# An antibody Fv against a PadR family transcriptional regulator

The binder covers a mostly helical face of a PadR family transcriptional regulator from a Clostridiaceae bacterium, reaching onto neighboring loops and strands. Every structure here was modeled, and every effect on binding is an estimate that no experiment has checked.

Target: MNQTNPKSGTAEGMRDNFKKATVEMLILHLLSEKTMYVYQMIQDIEILSKGHYKVATLYPAIYRLQKFGYIEEHDKKVSEDNRLRRYYRITDAGHVYLKALKDDYNHLSKGVQSILKSHPQ

Starting Fv: VH: EVQLVQSGAEVKKPGESLRISCKGSGYNFTSYRITWVRQMPGKGLEWMGRILPLVSDTNYSPSFQGHVTISADKSISTAYLQWSSLKASDTAMYYCARTDADLGGAFDYWGQGTLVTVSS VL: DIQMTQSPSSLSASVGDRVTITCRASQSRVSSFNWYQQKPGKAPKLLIYAVSNLQSGVPSRFSGSGSGTDFTLTISSLQPEDFATYYCQQLDYRGLYTFGQGTKVEIK

Backbone model:
Amino acid sequence: MNQTNPKSGTAEGMRDNFKKATVEMLILHLLSEKTMYVYQMIQDIEILSKGHYKVATLYPAIYRLQKFGYIEEHDKKVSEDNRLRRYYRITDAGHVYLKALKDDYNHLSKGVQSILKSHPQ
Amino acid sequence: EVQLVQSGAEVKKPGESLRISCKGSGYNFTSYRITWVRQMPGKGLEWMGRILPLVSDTNYSPSFQGHVTISADKSISTAYLQWSSLKASDTAMYYCARTDADLGGAFDYWGQGTLVTVSS
Amino acid sequence: DIQMTQSPSSLSASVGDRVTITCRASQSRVSSFNWYQQKPGKAPKLLIYAVSNLQSGVPSRFSGSGSGTDFTLTISSLQPEDFATYYCQQLDYRGLYTFGQGTKVEIK
């Protein structure tokens, strides 16, 4: 018998699923403005979400985005903190994907809010 | 050699429409954002907004949202800035520039500017 | 909205002087910070990108520094061709740009 996720049916498990469903969109959004290294992206997600969206690692998402051709390694260069970092760049395919992700997210989010605010009478 | 060439100076009256252009060459036009910057006579630079031509994705400064339209035609490597009804306060120099993500999003190449004069 | 306060608004200096121009962001959520030079009748020109990186073709007498909310452009020894107006610019994480109001550098 296959093991189920031990967080299944919990709020923590649903938060994890939400992050898995959205983190690629956030990575692509950040990279759409400028090239960045992974630790910079992790920090920026936490800061910009005001602590509401924390991630320990982005490696699985970065690997997927690279595998599908939505991002690529750009350069190794010395960052603002004087460390040699591997920078990532969004590709043209990544820009097209990001637009689709943002559009879908916006449509679904509006629908969810409409339902949550409804008062069946 | 990256170049941005803007359309020529314009003299218009209040209430008229106008579209000015910025043609990019020497690079992959669709993959870089084109930004628009206003400079009123004797004043500083004001960022108006930008477009990524590849997907027609626009972002506007709150000060200009709803006052201008930014668009692009990928087939001729050209971005546009457009007013549906000009005001005297639109009198300014307008620059286009390319945004370079490798330079932290800085504007590395600029057009020569288009002077727009709106007077009655 | 992030506001950029550039100081001074103007200054007079002699050839050879060290010139310092500062910009303060109203918030510490700056994603990137850049400096531009503009001469009368000309389009602006990029000098410094990503805080401290010198654009190709810009003389080494120009330097940039800063972090958080406070950023500085320095000209170590002012030359005749440096009389111009200088603008700082920030990029925030929403993808919005804001320019400082400019600093006019004039010959004394």

Binder residues carry H: or L: for the heavy or light chain and are numbered sequentially along each, not by an antibody scheme. Residues without a prefix belong to the target.

## The heavy-chain contacts and their light-chain neighbors

The candidate H:S31G/H:R50K/L:Y93N matched the starting design in predicted affinity, so the start remained the running best. In CDR-H1, glycine lost H:S31's hydrogen bond to D92, while in CDR-H2 lysine preserved the salt bridge to E33. In CDR-L3, asparagine gave up the tyrosine's contacts with D44, but still touched L48 and made a backbone hydrogen bond to H29. Gains and losses may have canceled.

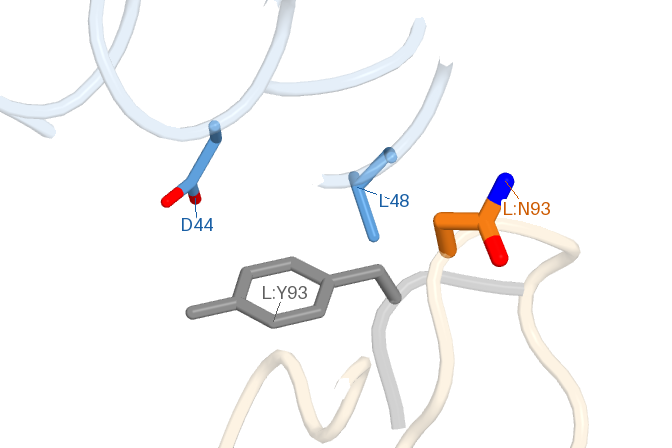
L:Y93N beside D44 and L48, with the old side chain gray, the new one orange and target residues blue. Throughout, dashed lines are the polar contacts of just the one model drawn; some don't hold up in repeat predictions, and the text doesn't count them.

H:R33G/H:L54F/H:V55I seemed to leave the computed affinity far lower. H:R33 had hydrogen-bonded to the backbone of S32, while H:L54 and H:V55 had rested on the helix bearing D92, V96 and K99. The variant gave no reliable pose, so the cause was unclear.

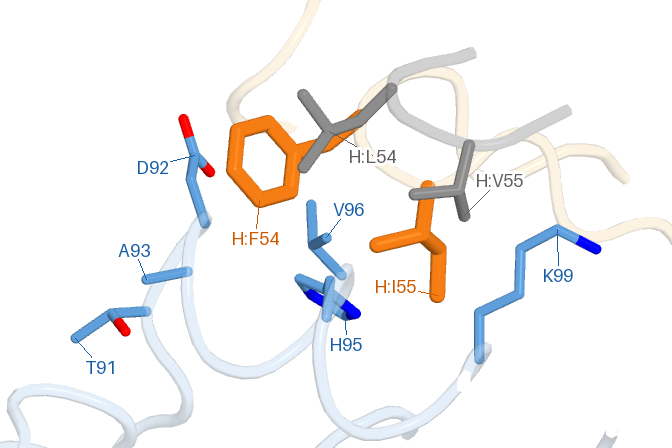
H:L54F and H:V55I laid onto the earlier pose, near D92, H95, V96 and K99.

H:S31G alone showed poorer predicted binding and could not be placed with confidence. Losing the hydroxyl that bonded to D92 was a plausible cost, though the first candidate had tolerated it, perhaps helped by its other mutations.

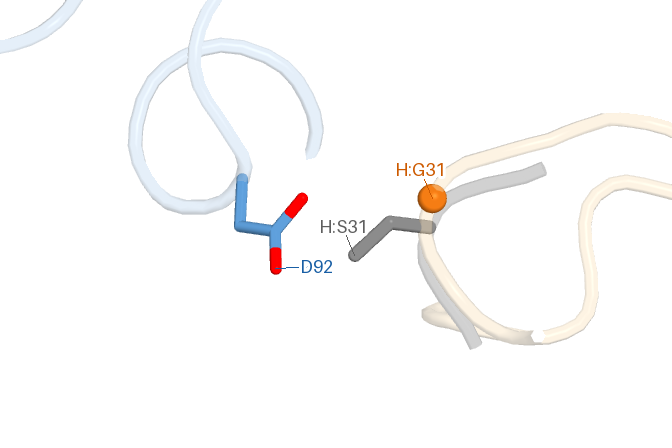
H:S31G next to D92.

H:L52N/H:V55F/H:D102W was modeled as a much worse binder, with no dependable pose. It put a polar group where H:L52 had lain against H95, enlarged the contact with V96 and K99, and removed the CDR-H3 carboxylate that paired with R89 and hydrogen-bonded to H74. Any of these could have hurt.

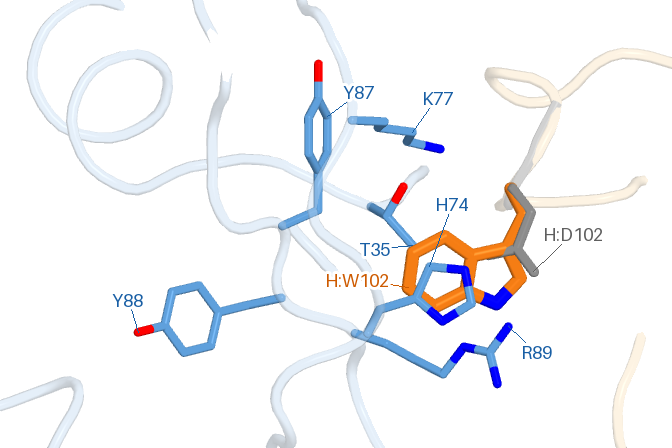
H:D102W laid onto the earlier pose, near H74, K77 and R89.

H:L54F/H:G104F/L:R29K was predicted to be far inferior to the running best. It added rings at H:L54, against D92 and V96, and at H:G104, which had grazed K34. Lysine kept the CDR-L1 positive charge that had sat near K50. Crowding was conceivable, but there was no trustworthy pose to confirm it.

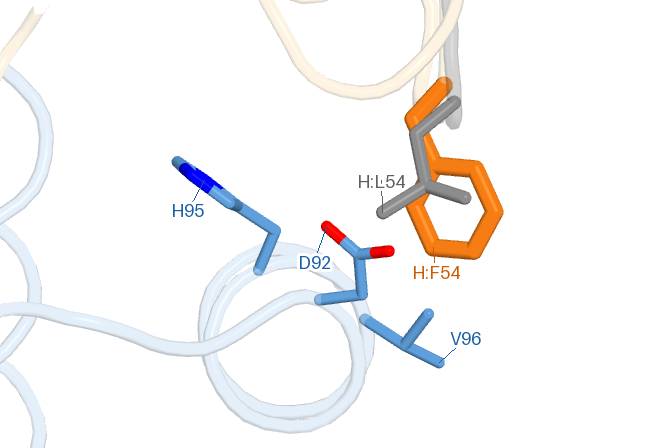
H:L54F beside D92, H95 and V96.

## The light-chain loops and the edges of the site

With L:R94V, predicted affinity increased, and this became the running best. The CDR-L3 arginine had made no steady target contact and valine only brushed E33, so direct contacts did not explain the gain. An effect on the loop's shape or charge was possible.

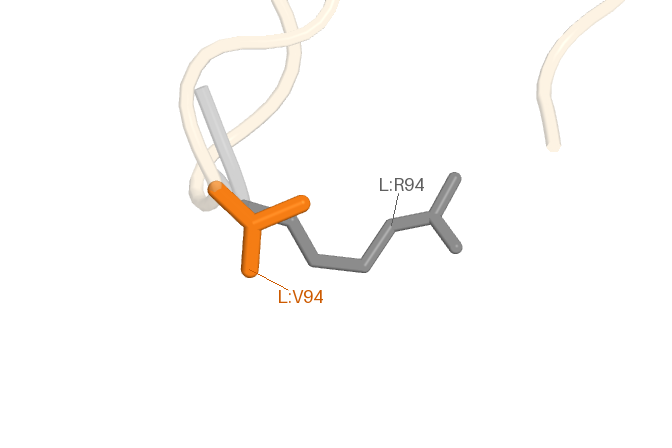
L:R94V, with no target residue close enough to be drawn.

H:N28K/H:V55I/L:Y93F appeared to raise the modeled affinity further, and all three were carried forward. Where asparagine had hardly reached D92, lysine formed a salt bridge. Isoleucine stayed against K99, although both it and H:L54 lost contact with V96. Phenylalanine dropped the hydrogen bond to D44 but kept the packing on D44 and L48 and the backbone bond to H29, which was by then present. The new charge pair was an appealing explanation, but no candidate isolated it.

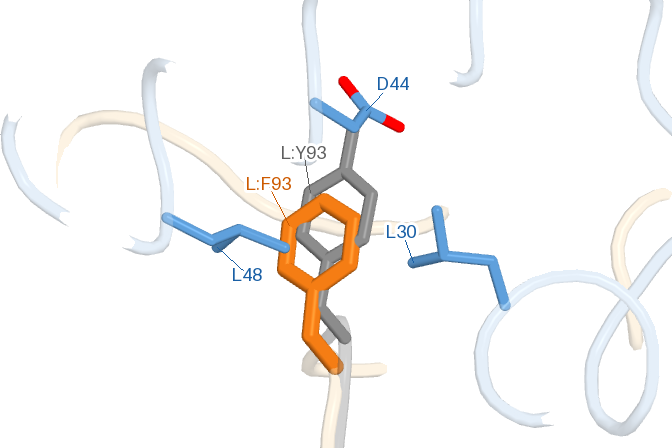
L:Y93F among L30, D44 and L48.

The H:G104E/L:R29T/L:F93H candidate showed weaker predicted binding. Glutamate gained a salt bridge to K34. However, L:R29 in the running best now paired with D44 and lay against I47, and threonine did neither. Histidine retained only the L48 contact. The losses around D44 may have outweighed the new pair.

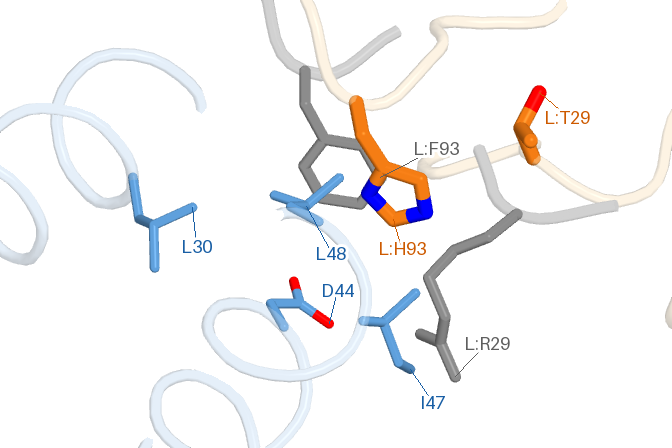
L:F93H and L:R29T near L30, D44, I47 and L48.

H:D57E came out as probably neutral in the predictions and was not kept. The CDR-H2 aspartate had no steady partner, and the longer glutamate only skimmed K102, apparently too little to matter.

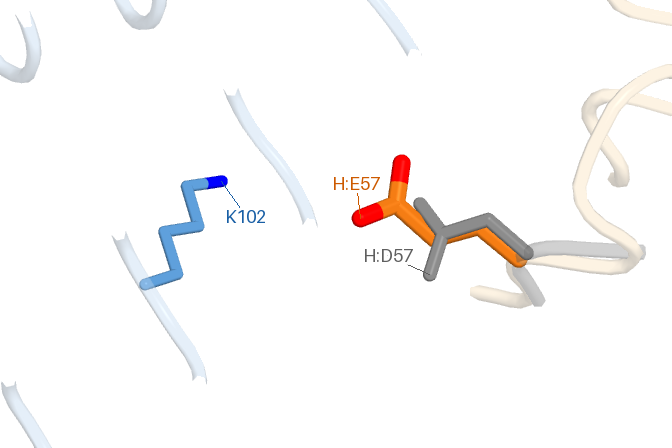
H:D57E near K102.

L:S31N was predicted to make the binder superior to the running best, and took its place. Serine in that design had held K34 only through a backbone hydrogen bond. Asparagine kept this, added another hydrogen bond and packed against the lysine. A neutral amide of modest reach seemed to suit this loop.

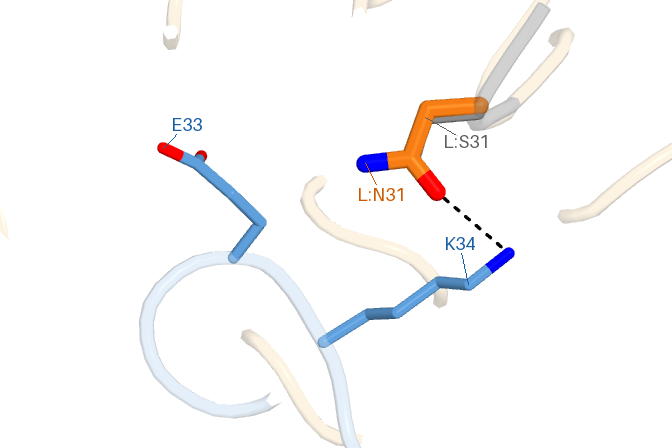
L:S31N beside E33 and K34.

## Around K34, D44 and L48

For H:L52I/L:L91I/L:F93S, predicted affinity fell steeply and no convincing pose emerged. The isoleucines moved the side-chain branch point at H:L52, against H95, and at L:L91, on the fringe of E33. Serine removed the ring covering D44 and L48. Their separate effects could not be resolved.

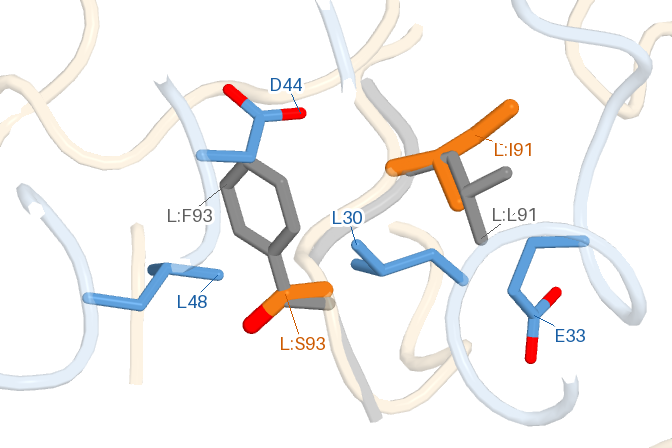
L:F93S and L:L91I laid onto the earlier pose, near L30, E33, D44 and L48.

L:N31R seemed to leave the computed affinity much lower, despite new contacts with L30 and E33 and a salt bridge to D44. The arginine brought positive charge close to K34, while L:R29 lost its own bridge to D44 and L:F93 its backbone bond to H29. The long side chain probably displaced useful interactions as it made new ones.

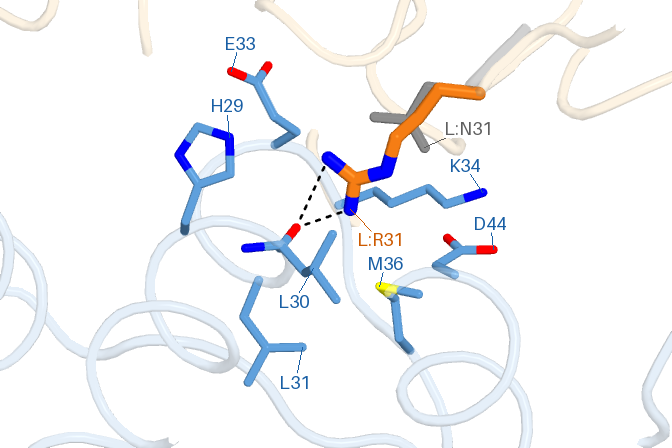
L:N31R among H29, L30, E33, K34 and D44.

The H:L54V/L:N31H/L:L91N candidate showed poorer modeled binding. Valine kept the D92 contact and added H95, but histidine lost the hydrogen bonds to K34, and L:N91 had no steady partner. L:R29 left D44 and I47, and L:F93 shifted from D44 toward L30 and E33. A new bond from H:T30 to D92 apparently did not compensate.

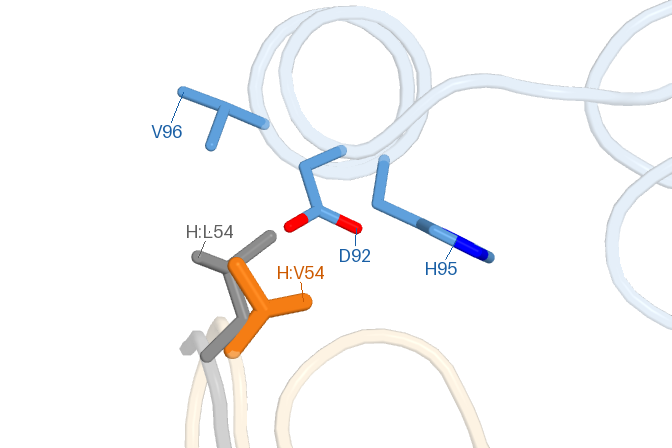
H:L54V beside D92, H95 and V96.

H:A101P/L:F93Y/L:G95S was predicted to be a worse binder. Proline preserved CDR-H3's packing on K34 and its backbone bond to T35, while serine lost a faint touch on E33. Tyrosine stayed on L48 but traded D44 and the H29 bond for L30 and E33. Since tyrosine had reached D44 in earlier designs, the neighboring L:G95S may have altered the loop.

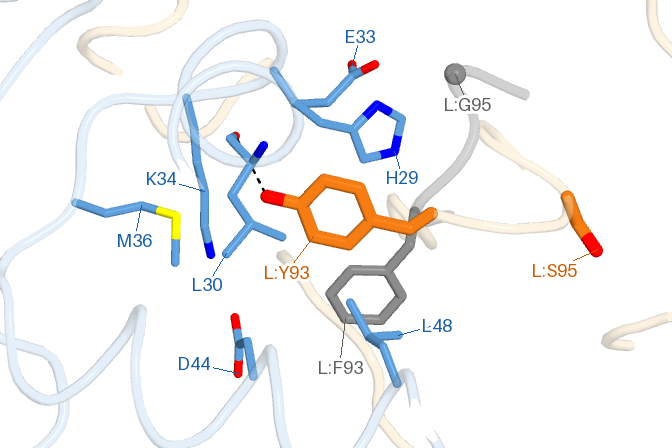
L:F93Y and L:G95S near H29, L30, E33, D44 and L48.

L:F93R made the binder inferior to the running best in the predictions. Arginine kept the H29 and L48 contacts and bridged to D44, but approached the like-charged K34, and L:R29 lost both D44 and I47. As with L:N31R, another arginine seemed to compete for an acid that already had a partner.

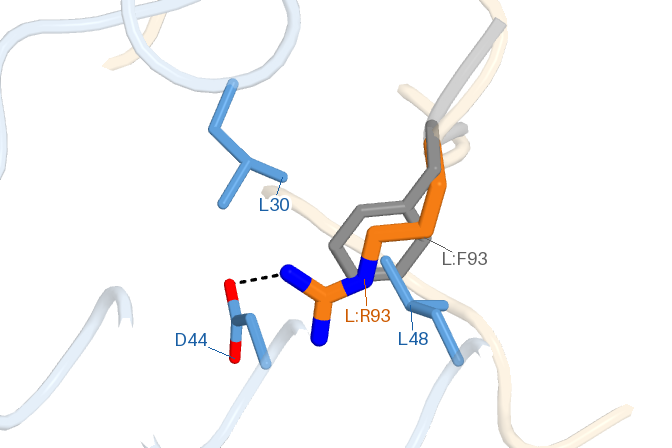
L:F93R among L30, D44 and L48.

## CDR-H2 against the helices

With H:L54F alone, predicted affinity dropped sharply. The ring touched V96 as well as D92, H:I55 gained H95 and L:F93 gained L30, yet across the interface L:R29 lost D44 and I47. The extra bulk may have shifted the whole Fv, which would also fit the poor predictions for both earlier candidates carrying this mutation.

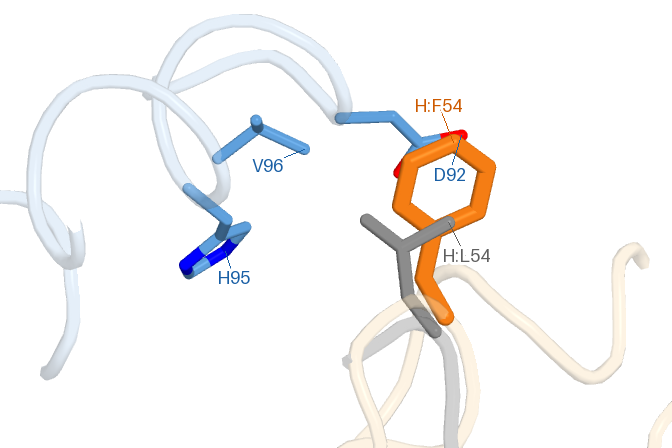
H:L54F against D92, H95 and V96.

H:R50G appeared to leave the modeled affinity far lower. The salt bridge to E33 vanished, as did H:R33's hydrogen bond to the S32 backbone, although H:I55 gained H95 and L:F93 gained L30. Lysine had kept the bridge in a candidate that broke even, suggesting that a long, positive side chain mattered here.

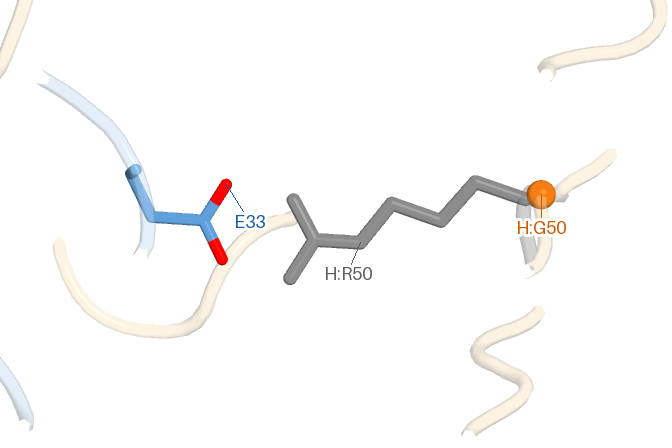
H:R50G near E33.

## What this target favors

The best design overall carried H:N28K/H:V55I/L:S31N/L:Y93F/L:R94V. It was predicted to bind far better than the start, with a confidently modeled interface.

Final Fv: VH: EVQLVQSGAEVKKPGESLRISCKGSGYKFTSYRITWVRQMPGKGLEWMGRILPLISDTNYSPSFQGHVTISADKSISTAYLQWSSLKASDTAMYYCARTDADLGGAFDYWGQGTLVTVSS VL: DIQMTQSPSSLSASVGDRVTITCRASQSRVNSFNWYQQKPGKAPKLLIYAVSNLQSGVPSRFSGSGSGTDFTLTISSLQPEDFATYYCQQLDFVGLYTFGQGTKVEIK

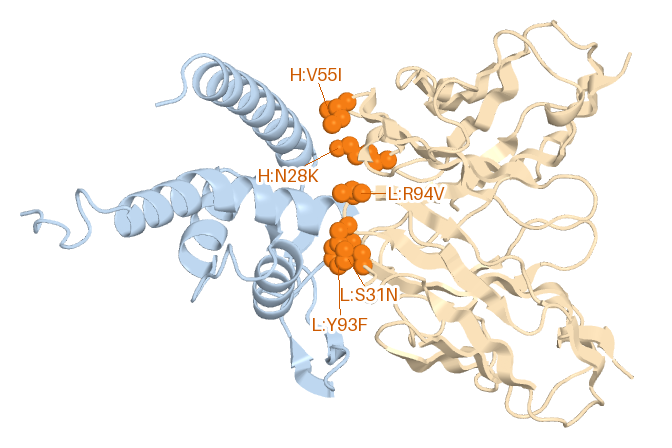
The final complex, with the target pale blue, the binder pale orange and side chains that differ from the start as orange spheres.

The predictions favor well-placed positive partners for the target's acids: H:R50 for E33, L:R29 for D44, and H:K28 alongside the H:S31 hydroxyl for D92. Support was clearest for H:R50, whereas H:K28 arrived only in combination. At K34 they favor the neutral amide of L:N31, and over D44 and L48 an uncharged ring such as L:F93. Valine was preferred to arginine at L:94, for reasons the contacts left open.

Along the helix from D92 to K99, the favored design used aliphatic side chains at H:L52, H:L54 and H:I55. It also kept H:R33 on the S32 backbone, H:A101 on K34 and T35, and H:D102 against H74, K77 and R89, though none of those three was tested alone.

The models argue against phenylalanine at H:54, glycine at H:31 or H:50, and extra arginines at L:31 or L:93. New contacts repeatedly came with weaker predicted binding when L:R29 lost D44, so a mutation is best judged by what it disturbs elsewhere as well as by what it adds.